Side-chain swaps in an antibody against ribosomal protein bL21

Our target is large ribosomal subunit protein bL21 from a Peregrinibacteria bacterium, or possibly one domain of it: MIEFAGLKFKEFIMYAIIEDGAHQYKIEKGEILCLESKDIEEGKKFEIKQVLLVMDDKKTEIGAPFVSYTVELKVLRHFRGDKLRIFKKKAKKRYERVQGHRQNYTEVEVLSIKASK

We start from this antibody Fv, its heavy chain (HC) and light chain (LC) each numbered sequentially: VH: QVQLQESGPGLVKPSETLSLTCTVSGYPPGTILIIGWIRQPPGKGLEWIGSIVYAGIPVYNPSLKTRVTISVDTSKNQFSLKLSSVTAADTAVYYCARVLLVRSSPNLLHPSGFDIWGQGTMVTVSS VL: QSALTQPPSASGSPGQSVTISCTGTSSDVGDYDDVSWYQQHPGKAPKLMIYEVSKRPSGVPDRFSGSKSGNTASLTVSGLQAEDEADYYCSSYGSGNTWVFGGGTKLTVL

Folding the sequences together gives this model.
Amino acid sequence: MIEFAGLKFKEFIMYAIIEDGAHQYKIEKGEILCLESKDIEEGKKFEIKQVLLVMDDKKTEIGAPFVSYTVELKVLRHFRGDKLRIFKKKAKKRYERVQGHRQNYTEVEVLSIKASK
Amino acid sequence: QVQLQESGPGLVKPSETLSLTCTVSGYPPGTILIIGWIRQPPGKGLEWIGSIVYAGIPVYNPSLKTRVTISVDTSKNQFSLKLSSVTAADTAVYYCARVLLVRSSPNLLHPSGFDIWGQGTMVTVSS
Amino acid sequence: QSALTQPPSASGSPGQSVTISCTGTSSDVGDYDDVSWYQQHPGKAPKLMIYEVSKRPSGVPDRFSGSKSGNTASLTVSGLQAEDEADYYCSSYGSGNTWVFGGGTKLTVL
């Protein structure tokens, strides 16, 4: 920690890369992000142990495939995303048709990224 | 088999931004990929510019940190290098390369060098 | 301020052995096995020859070997052949996920 004229300088940001379903997410403590739908009540906590990497400005741990860390998350809300346009193939007697498809998401807050025991 | 290809303009004017892309093909999904950018001025040695984990945050050579941005477009498996405020000193061949990851314990990998390199692209900074 | 020091040149006759040194700090070389070596022919990209001080990637002949003592890593090329004429670089992976390269050594086969 370096202080100058009463100011504090933050020297590092620890982050992790987690795997959830088919996706990888870069996360930091306190970050709010959207995951694919979870069947978990708003306000409840859950853990992810599929942590591929933990990194800060001093060290890097890379899993083969997972590092021994646990990420604790809190469910903030569930919602559905915006409608998507889907185009069907055309044929000689066919016409273009647009369909909507909405994805279900769970907004979460990262509470902690800690080494597992 | 993983292959890397650098692309971008070969000529950049002083004070402008050098911008290059590294396209990765043959990469297995679901594995950690780390790409480094290395440059080599004509007749001189290799200099590491920075590295980035796919989906992660870049790390930069401290001597270049204020001018360099490295990023990844995960939808295209493309890694980008931008170097701002260039001078003639930035004239070099620019390489992208994959970091070799070697098992160091039952559940950890360790960076152990650069095992796959692109062919490199020459960038000249000239008025 | 880490730098890896290599001799600017080295030479040997066909069939001889040549050793190229790479000297750094305890954090770059001595304390960890994070040294790698690259061969570069003119106009070509570097090729990884040695990683983790002494290990060879698949396809690298066993006449290329690596070692270290204290803060100095060494690349030895035995049974020297004309095709070994190239530039050789050492590199170290350091704290903070950073990399440094040595200045390079031009190996000439006489």
């Amino acid at each position: 920690m370096i202080e100058f004229a009463g100011l504090k300088f933050k020297e590092f940001i620890m982050y992790a890369i987690i795997e959830d379903g088919a996706h990888q997410y870069k996360i930091e403590k306190g970050e709010i992000l959207c995951l694919e739908s979870k069947d978990i009540e708003e306000g409840k906590k859950f853990e992810i142990k599929q942590v591929l990497l933990v990194m800060d400005d001093k060290k890097t741990e890379i899993g083969a495939p997972f590092v021994s860390y646990t990420v604790e998350l809190k469910v903030l809300r569930h919602f559905r995303g915006d409608k998507l346009r889907i185009f069907k193939k055309k044929a000689k007697k066919r016409y273009e048709r647009v369909q909507g498809h909405r994805q279900n998401y769970t907004e979460v807050e990262v509470l902690s990224i800690k080494a597992s025991k | 088999q993983v292959q890397l290809q650098e692309s971008g303009p070969g000529l950049v004017k002083p004070s402008e931004t050098l911008s290059l892309t590294c396209t990765v093909s043959g990469y297995p999904p679901g594995t950690i990929l780390i790409i480094g950018w290395i440059r080599q001025p004509p007749g001189k040695g290799l200099e590491w510019i920075g590295s980035i984990v796919y989906a992660g945050i870049p790390v930069y050579n401290p001597s270049l940190k204020t001018r360099v941005t490295i990023s990844v477009d995960t939808s295209k498996n493309q890694f980008s290098l931008k170097l701002s405020s260039v001078t003639a000193a930035d004239t070099a061949v620019y390489y992208c390369a994959r970091v070799l990851l070697v098992r160091s314990s039952p559940n950890l990998l360790h960076p152990s060098g650069f095992d796959i390199w692109g062919q490199g692209t020459m960038v000249t900074v000239s008025s | 301020q880490s730098a890896l020091t290599q001799p600017p040149s080295a030479s040997g006759s066909p069939g001889q052995s040549v050793t190229i040194s790479c000297t750094g700090t305890s954090s770059d070389v001595g304390d960890y096995d994070d040294v790698s070596w690259y061969q570069q022919h003119p106009g070509k990209a570097p090729k990884l020859m040695i990683y983790e001080v002494s290990k060879r990637p698949s396809g690298v002949p066993d006449r290329f070997s690596g070692s270290k003592s204290g803060n100095t890593a060494s690349l030895t090329v035995s049974g020297l052949q004309a095709e070994d004429e190239a530039d050789y670089y050492c590199s170290s992976y350091g704290s903070g996920n950073t990399w440094v390269f040595g200045g390079g050594t031009k190996l000439t086969v006489l």

Nothing here is measured in a lab: every structure and every effect is a computer prediction.

1. What happens to predicted binding with HC I57L is that it goes up. This residue sits in CDR-H2, where the isoleucine makes a backbone hydrogen bond to target Y15 and rests against Y15 and K26, both on strands. Leucine does just the same, so the contacts alone don't explain the gain. It may be that moving the branch one carbon out from the backbone gives an easier fit against the tyrosine ring and the lysine's hydrocarbon stem. We keep the swap, and this design becomes the running best.

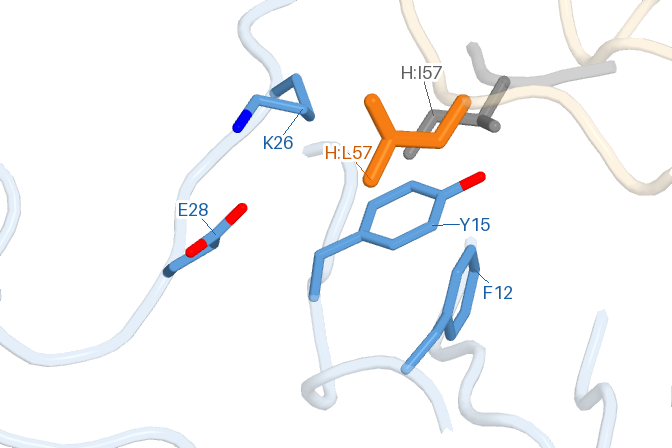
HC I57L beside target F12, Y15, K26 and E28, with the old side chain gray, the new one orange and the target's residues blue. In every panel, a dashed line is a polar contact in that particular model; the description keeps to bonds found in a majority of the models.

2. Next we flag HC I32Y, which is predicted to bind far more loosely than the running best. The isoleucine, in CDR-H1, nestles against target L52, L53 and I62, an aliphatic patch on the strands. With tyrosine the model cannot place the antibody reliably, so we have no new contacts to read. A rigid ring tipped with a hydroxyl is plausibly too long and too polar for that spot. Isoleucine stays.

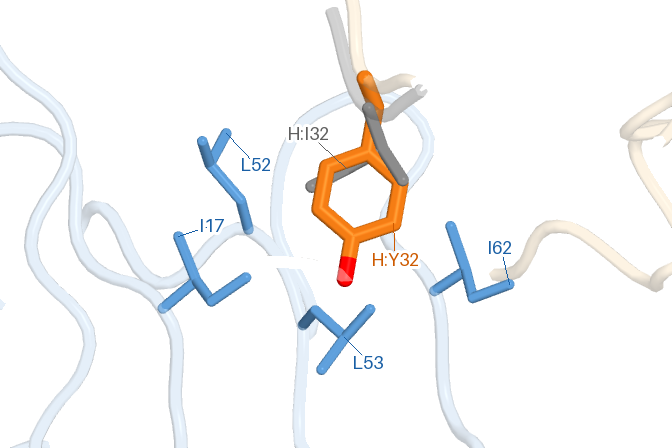
HC I32Y, overlaid on the earlier design's pose, with target I17, L52, L53 and I62.

3. The binder bearing HC L108G is expected to engage the target much less tightly than the running best does. This leucine in CDR-H3 leans on V67 in a target loop, and with glycine no dependable arrangement emerges. Glycine takes away the hydrophobic side chain and frees the backbone, and either could unsettle this stretch of CDR-H3. We hold on to the leucine.

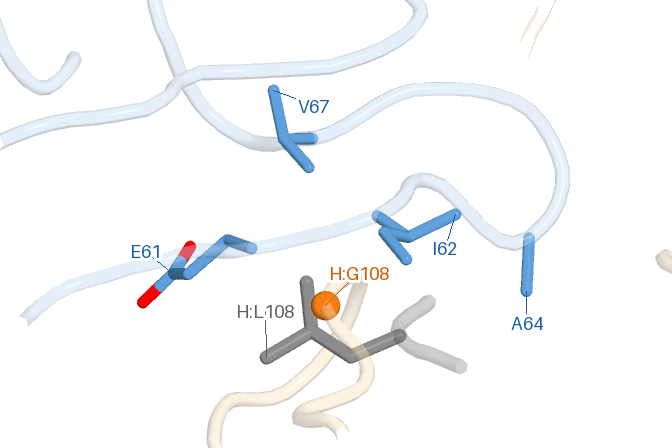
HC L108G among target E61, I62, A64 and V67.

4. The computed effect of HC N107V on binding, judged against the running best, is about neutral. The asparagine, also in CDR-H3, makes a backbone-to-backbone hydrogen bond with target A64 and another hydrogen bond to S68. Valine keeps the first and, having no polar group on its side chain, loses the second. Next door, HC L108 comes away from target V67. Apparently both lost contacts can be spared here, which suggests that glycine's trouble in the previous step goes beyond V67. We do not carry the valine forward.

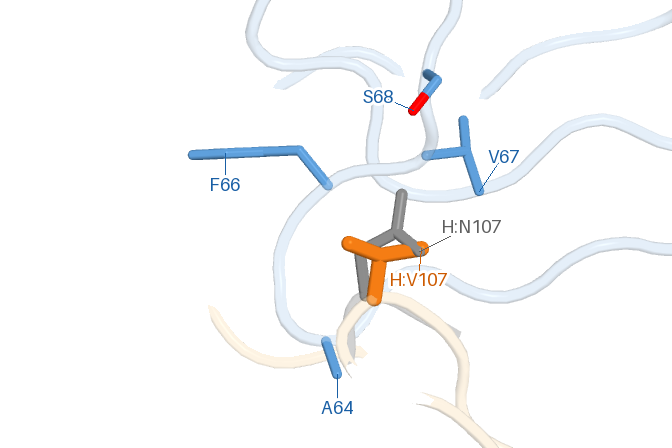
HC N107V near target A64, F66, V67 and S68.

5. On this prediction, HC T31P/N107R/P111I would make binding stronger. In CDR-H1, the threonine only grazes target Q24, whereas proline sits against both Q24 and L52. In CDR-H3, arginine keeps the backbone bond to target A64 but lacks the bond to S68, and isoleucine takes over the proline's contact with target I62.

CDR-H2 adjusts too. HC A55 now meets target I17, HC L57 and V59 both reach target M55, and HC L57 gives up its backbone bond to Y15. Broader nonpolar coverage of the strands is a reasonable explanation, but we cannot credit any one swap. All three go into the running best.

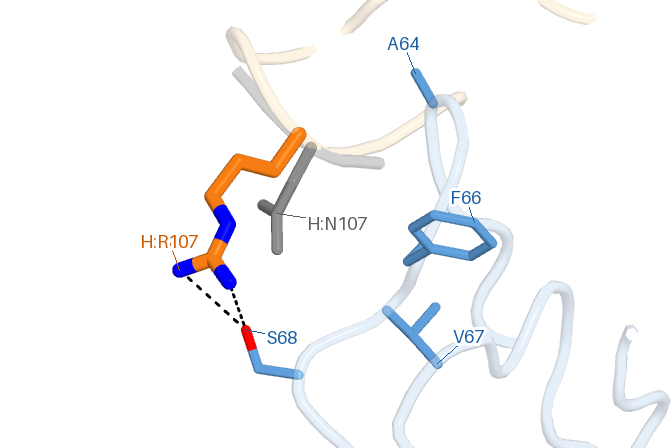
HC N107R with target A64, F66, V67 and S68 around it.

6. With HC A55D/R103W/L108F, predicted binding goes down sharply. Beforehand, HC A55 touches target I17, HC R103 in CDR-H3 just brushes target A64, and HC L108 lies against target V67. Afterward, the position of the antibody is uncertain. Aspartate would bring a charge up to a hydrophobic side chain, and the two aromatics could crowd CDR-H3, but this step cannot separate those possibilities. We take none of them.

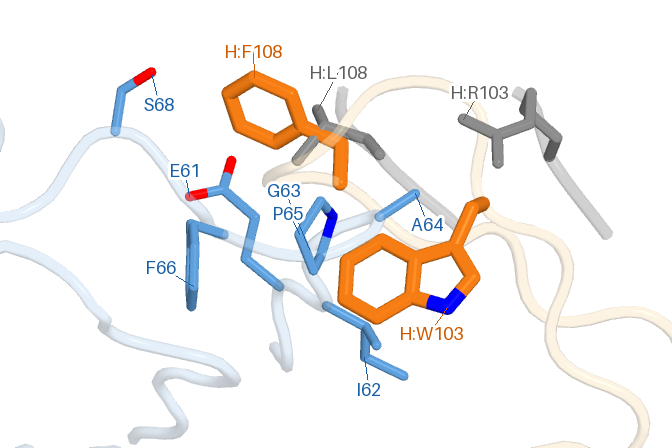
HC R103W/L108F, superimposed on the earlier design's pose, alongside target E61, I62, G63, A64, P65, F66 and S68.

7. Now we flag HC I32F/A55P together with LC N97D: probably far looser than the running best, by the model's estimate. HC I32 has been lying against target L53 and I62, and HC A55 against target I17. LC N97, in CDR-L3, hydrogen-bonds to the backbone of target D56 and T60, makes a further bond to T60 and rests on K59. The variant yields no trustworthy complex.

Each swap is a suspect. Phenylalanine brings a ring where tyrosine has already fared badly, and proline constrains the CDR-H2 backbone. Aspartate lacks the hydrogen-bond donor of asparagine's side chain and puts a negative charge near target D56. The running best is unchanged.

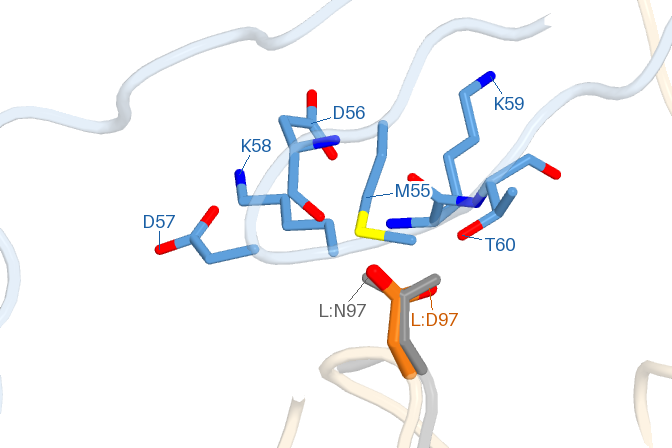
LC N97D, placed on the earlier design's pose, with target M55, D56, D57, K58, K59 and T60.

8. The binder bearing HC V59I is predicted to engage the target about as tightly as the running best does. Valine and isoleucine both touch target M55 from this CDR-H2 position. Nearby, HC L57 regains its backbone bond to target Y15 and loses its own contact with M55. Those changes may offset each other, or both may be minor. The extra carbon seems to fit without adding anything, and we stay with valine.

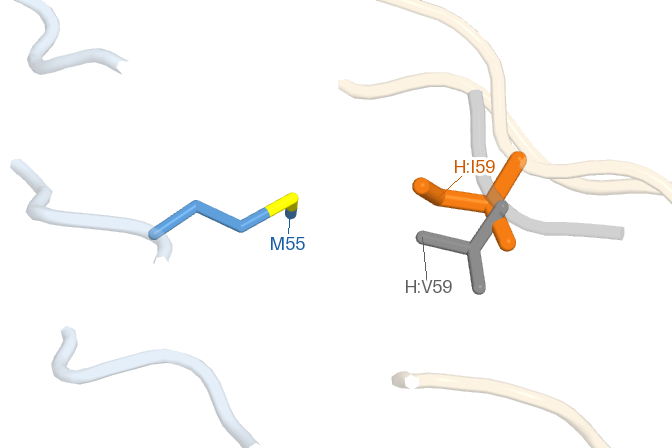
HC V59I next to target M55.

9. The modelled effect of HC I111Y on binding, judged against the running best, is a large reduction. Isoleucine here presses on target I62, as proline did before it, while the tyrosine variant finds no convincing placement. HC I32 and L109 also gather around I62, so there may be room for a compact nonpolar side chain but not for a phenol ring. We retain isoleucine.

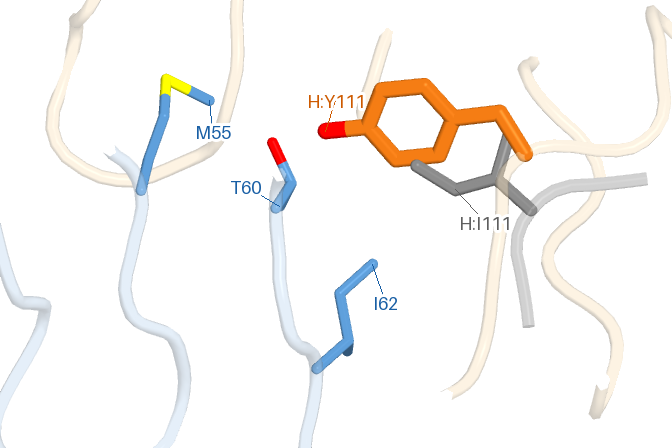
HC I111Y, laid over the earlier design's pose, near target M55, T60 and I62.

10. On this prediction, HC L57F would make binding much weaker. The leucine lies among target Y15, K26 and M55, and with phenylalanine the model no longer settles on a complex. You might expect a ring to pair well with Y15. But isoleucine is accommodated, leucine does better and phenylalanine does far worse, so I infer that shape matters here more than added hydrophobic surface. Leucine remains.

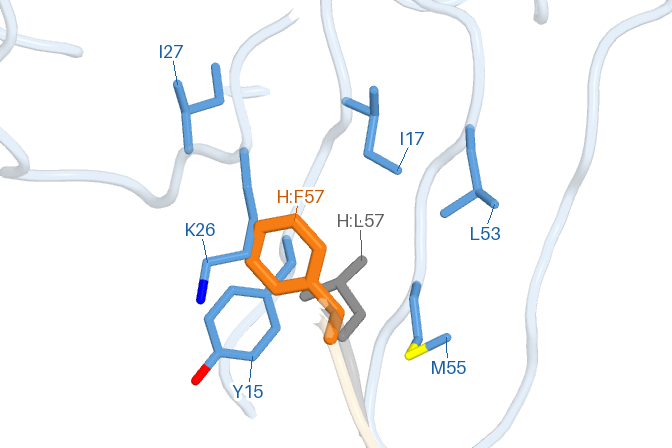
HC L57F, set into the earlier design's pose, with target Y15, I17, K26, I27, L53 and M55.

11. What happens with HC L108W is that computed binding falls steeply. We trade the leucine that touches target V67 for the largest side chain available, and the resulting complex is too uncertain to interpret. Both glycine and tryptophan have now done badly as single swaps. That suggests this position needs a medium-sized side chain, perhaps as much to shape CDR-H3 as to touch the target. We leave it as leucine.

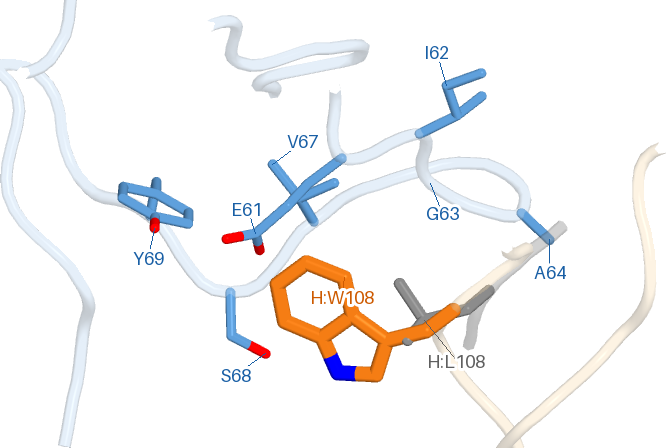
HC L108W amid target E61, I62, G63, A64, V67, S68 and Y69.

12. We flag HC Y54R, predicted to bind far more tightly than the running best. Neither the tyrosine nor the arginine at this CDR-H2 position keeps a consistent contact with the target. The changes show up in CDR-H1, where HC G30 gains a backbone hydrogen bond to target Q24 and HC P31 lets go of target L52. The arginine may act indirectly, through loop shape or overall charge, but the contacts do not account for so large a gain. This design becomes the running best.

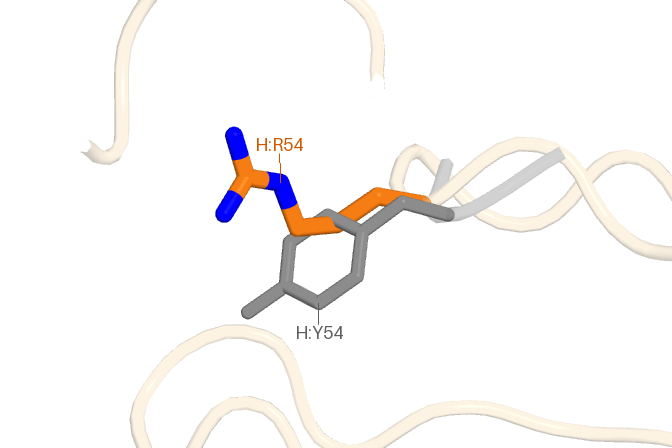
HC Y54R, with no target residue close enough to be drawn.

13. The binder bearing HC I34P is expected to hold the target far less tightly than the running best does. This isoleucine in CDR-H1 makes only glancing contact with target I62, yet proline leaves us without a credible complex. So little contact is at stake that the cause is probably structural. Proline removes a backbone hydrogen-bond donor and could distort the segment that supports HC I32. We keep isoleucine.

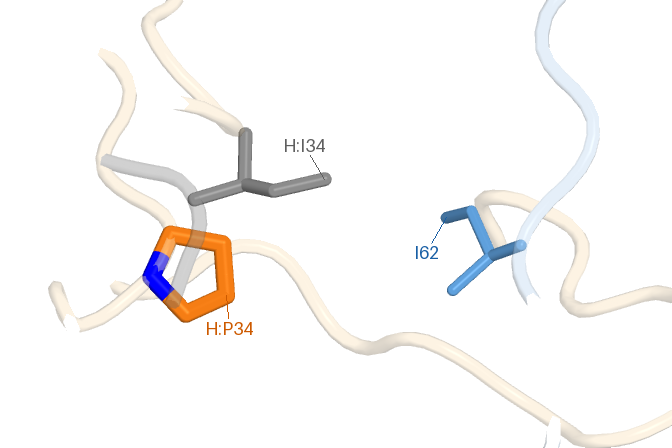
HC I34P, mapped onto the earlier design's pose, beside target I62.

14. The predicted effect of HC R107Q/L108F with LC N97G, judged against the running best, is a large reduction in binding. In the running best, HC R107 has its backbone bond to target A64 and now a hydrogen bond to S68, while HC L108 rests on target E61. LC N97 still ties into target D56, K59 and T60. With the swaps, the model cannot say where the antibody sits.

Position 107 has accommodated quite different side chains, so I suspect the added bulk at HC 108 or the loss of the LC asparagine's amide more than the glutamine. None of the three is tested alone, however, and we adopt none.

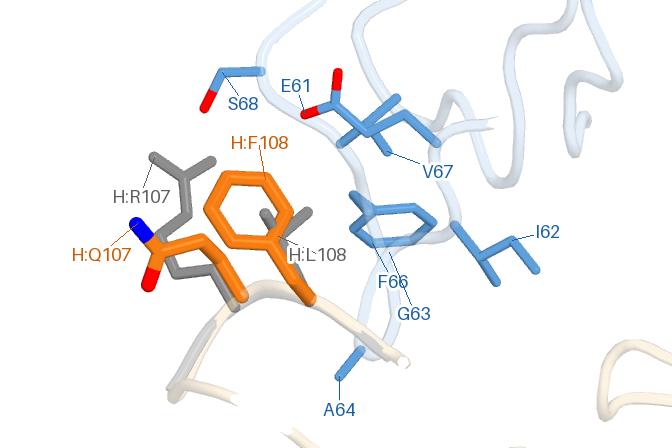
HC R107Q/L108F, overlaid on the earlier design's pose, with target E61, I62, G63, A64, F66, V67 and S68.

The best design overall is the one from step 12, carrying HC T31P/Y54R/I57L/N107R/P111I. It has a confidently modelled interface and is predicted to bind far better than the start: VH: QVQLQESGPGLVKPSETLSLTCTVSGYPPGPILIIGWIRQPPGKGLEWIGSIVRAGLPVYNPSLKTRVTISVDTSKNQFSLKLSSVTAADTAVYYCARVLLVRSSPRLLHISGFDIWGQGTMVTVSS VL: QSALTQPPSASGSPGQSVTISCTGTSSDVGDYDDVSWYQQHPGKAPKLMIYEVSKRPSGVPDRFSGSKSGNTASLTVSGLQAEDEADYYCSSYGSGNTWVFGGGTKLTVL

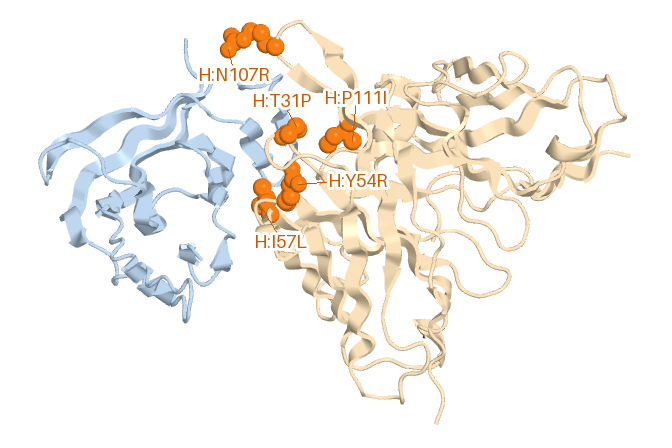
The whole final complex, with the target pale blue, the binder pale orange and the side chains that differ from the start as orange spheres.

So what does this target want? The predictions favor compact, nonpolar side chains over its strands. HC I32 covers target L52, L53 and I62, with HC L109 and I111 also closing on I62. HC V53 and A55 meet target I17, leucine at HC 57 fits among target Y15, K26 and M55, and either valine or isoleucine serves at HC 59.

Around that core, the favored design relies on backbone hydrogen bonds: HC G30 to target Q24, HC R107 to A64, HC L109 to I62 and LC G96 to K58. The side chain at HC 107 appears to have some freedom, while HC 108 does best as leucine among the residues tried. LC N97 supplies a polar link to target D56 and T60 that looks worth keeping, though it is never changed alone. Arginine is strongly favored over tyrosine at HC 54, despite having no consistent target contact.

The predictions argue against the aromatic rings tried at HC 32, 57, 108 and 111, against glycine at HC 108 and against proline at HC 34. On this surface, they favor a close fit over a bigger side chain.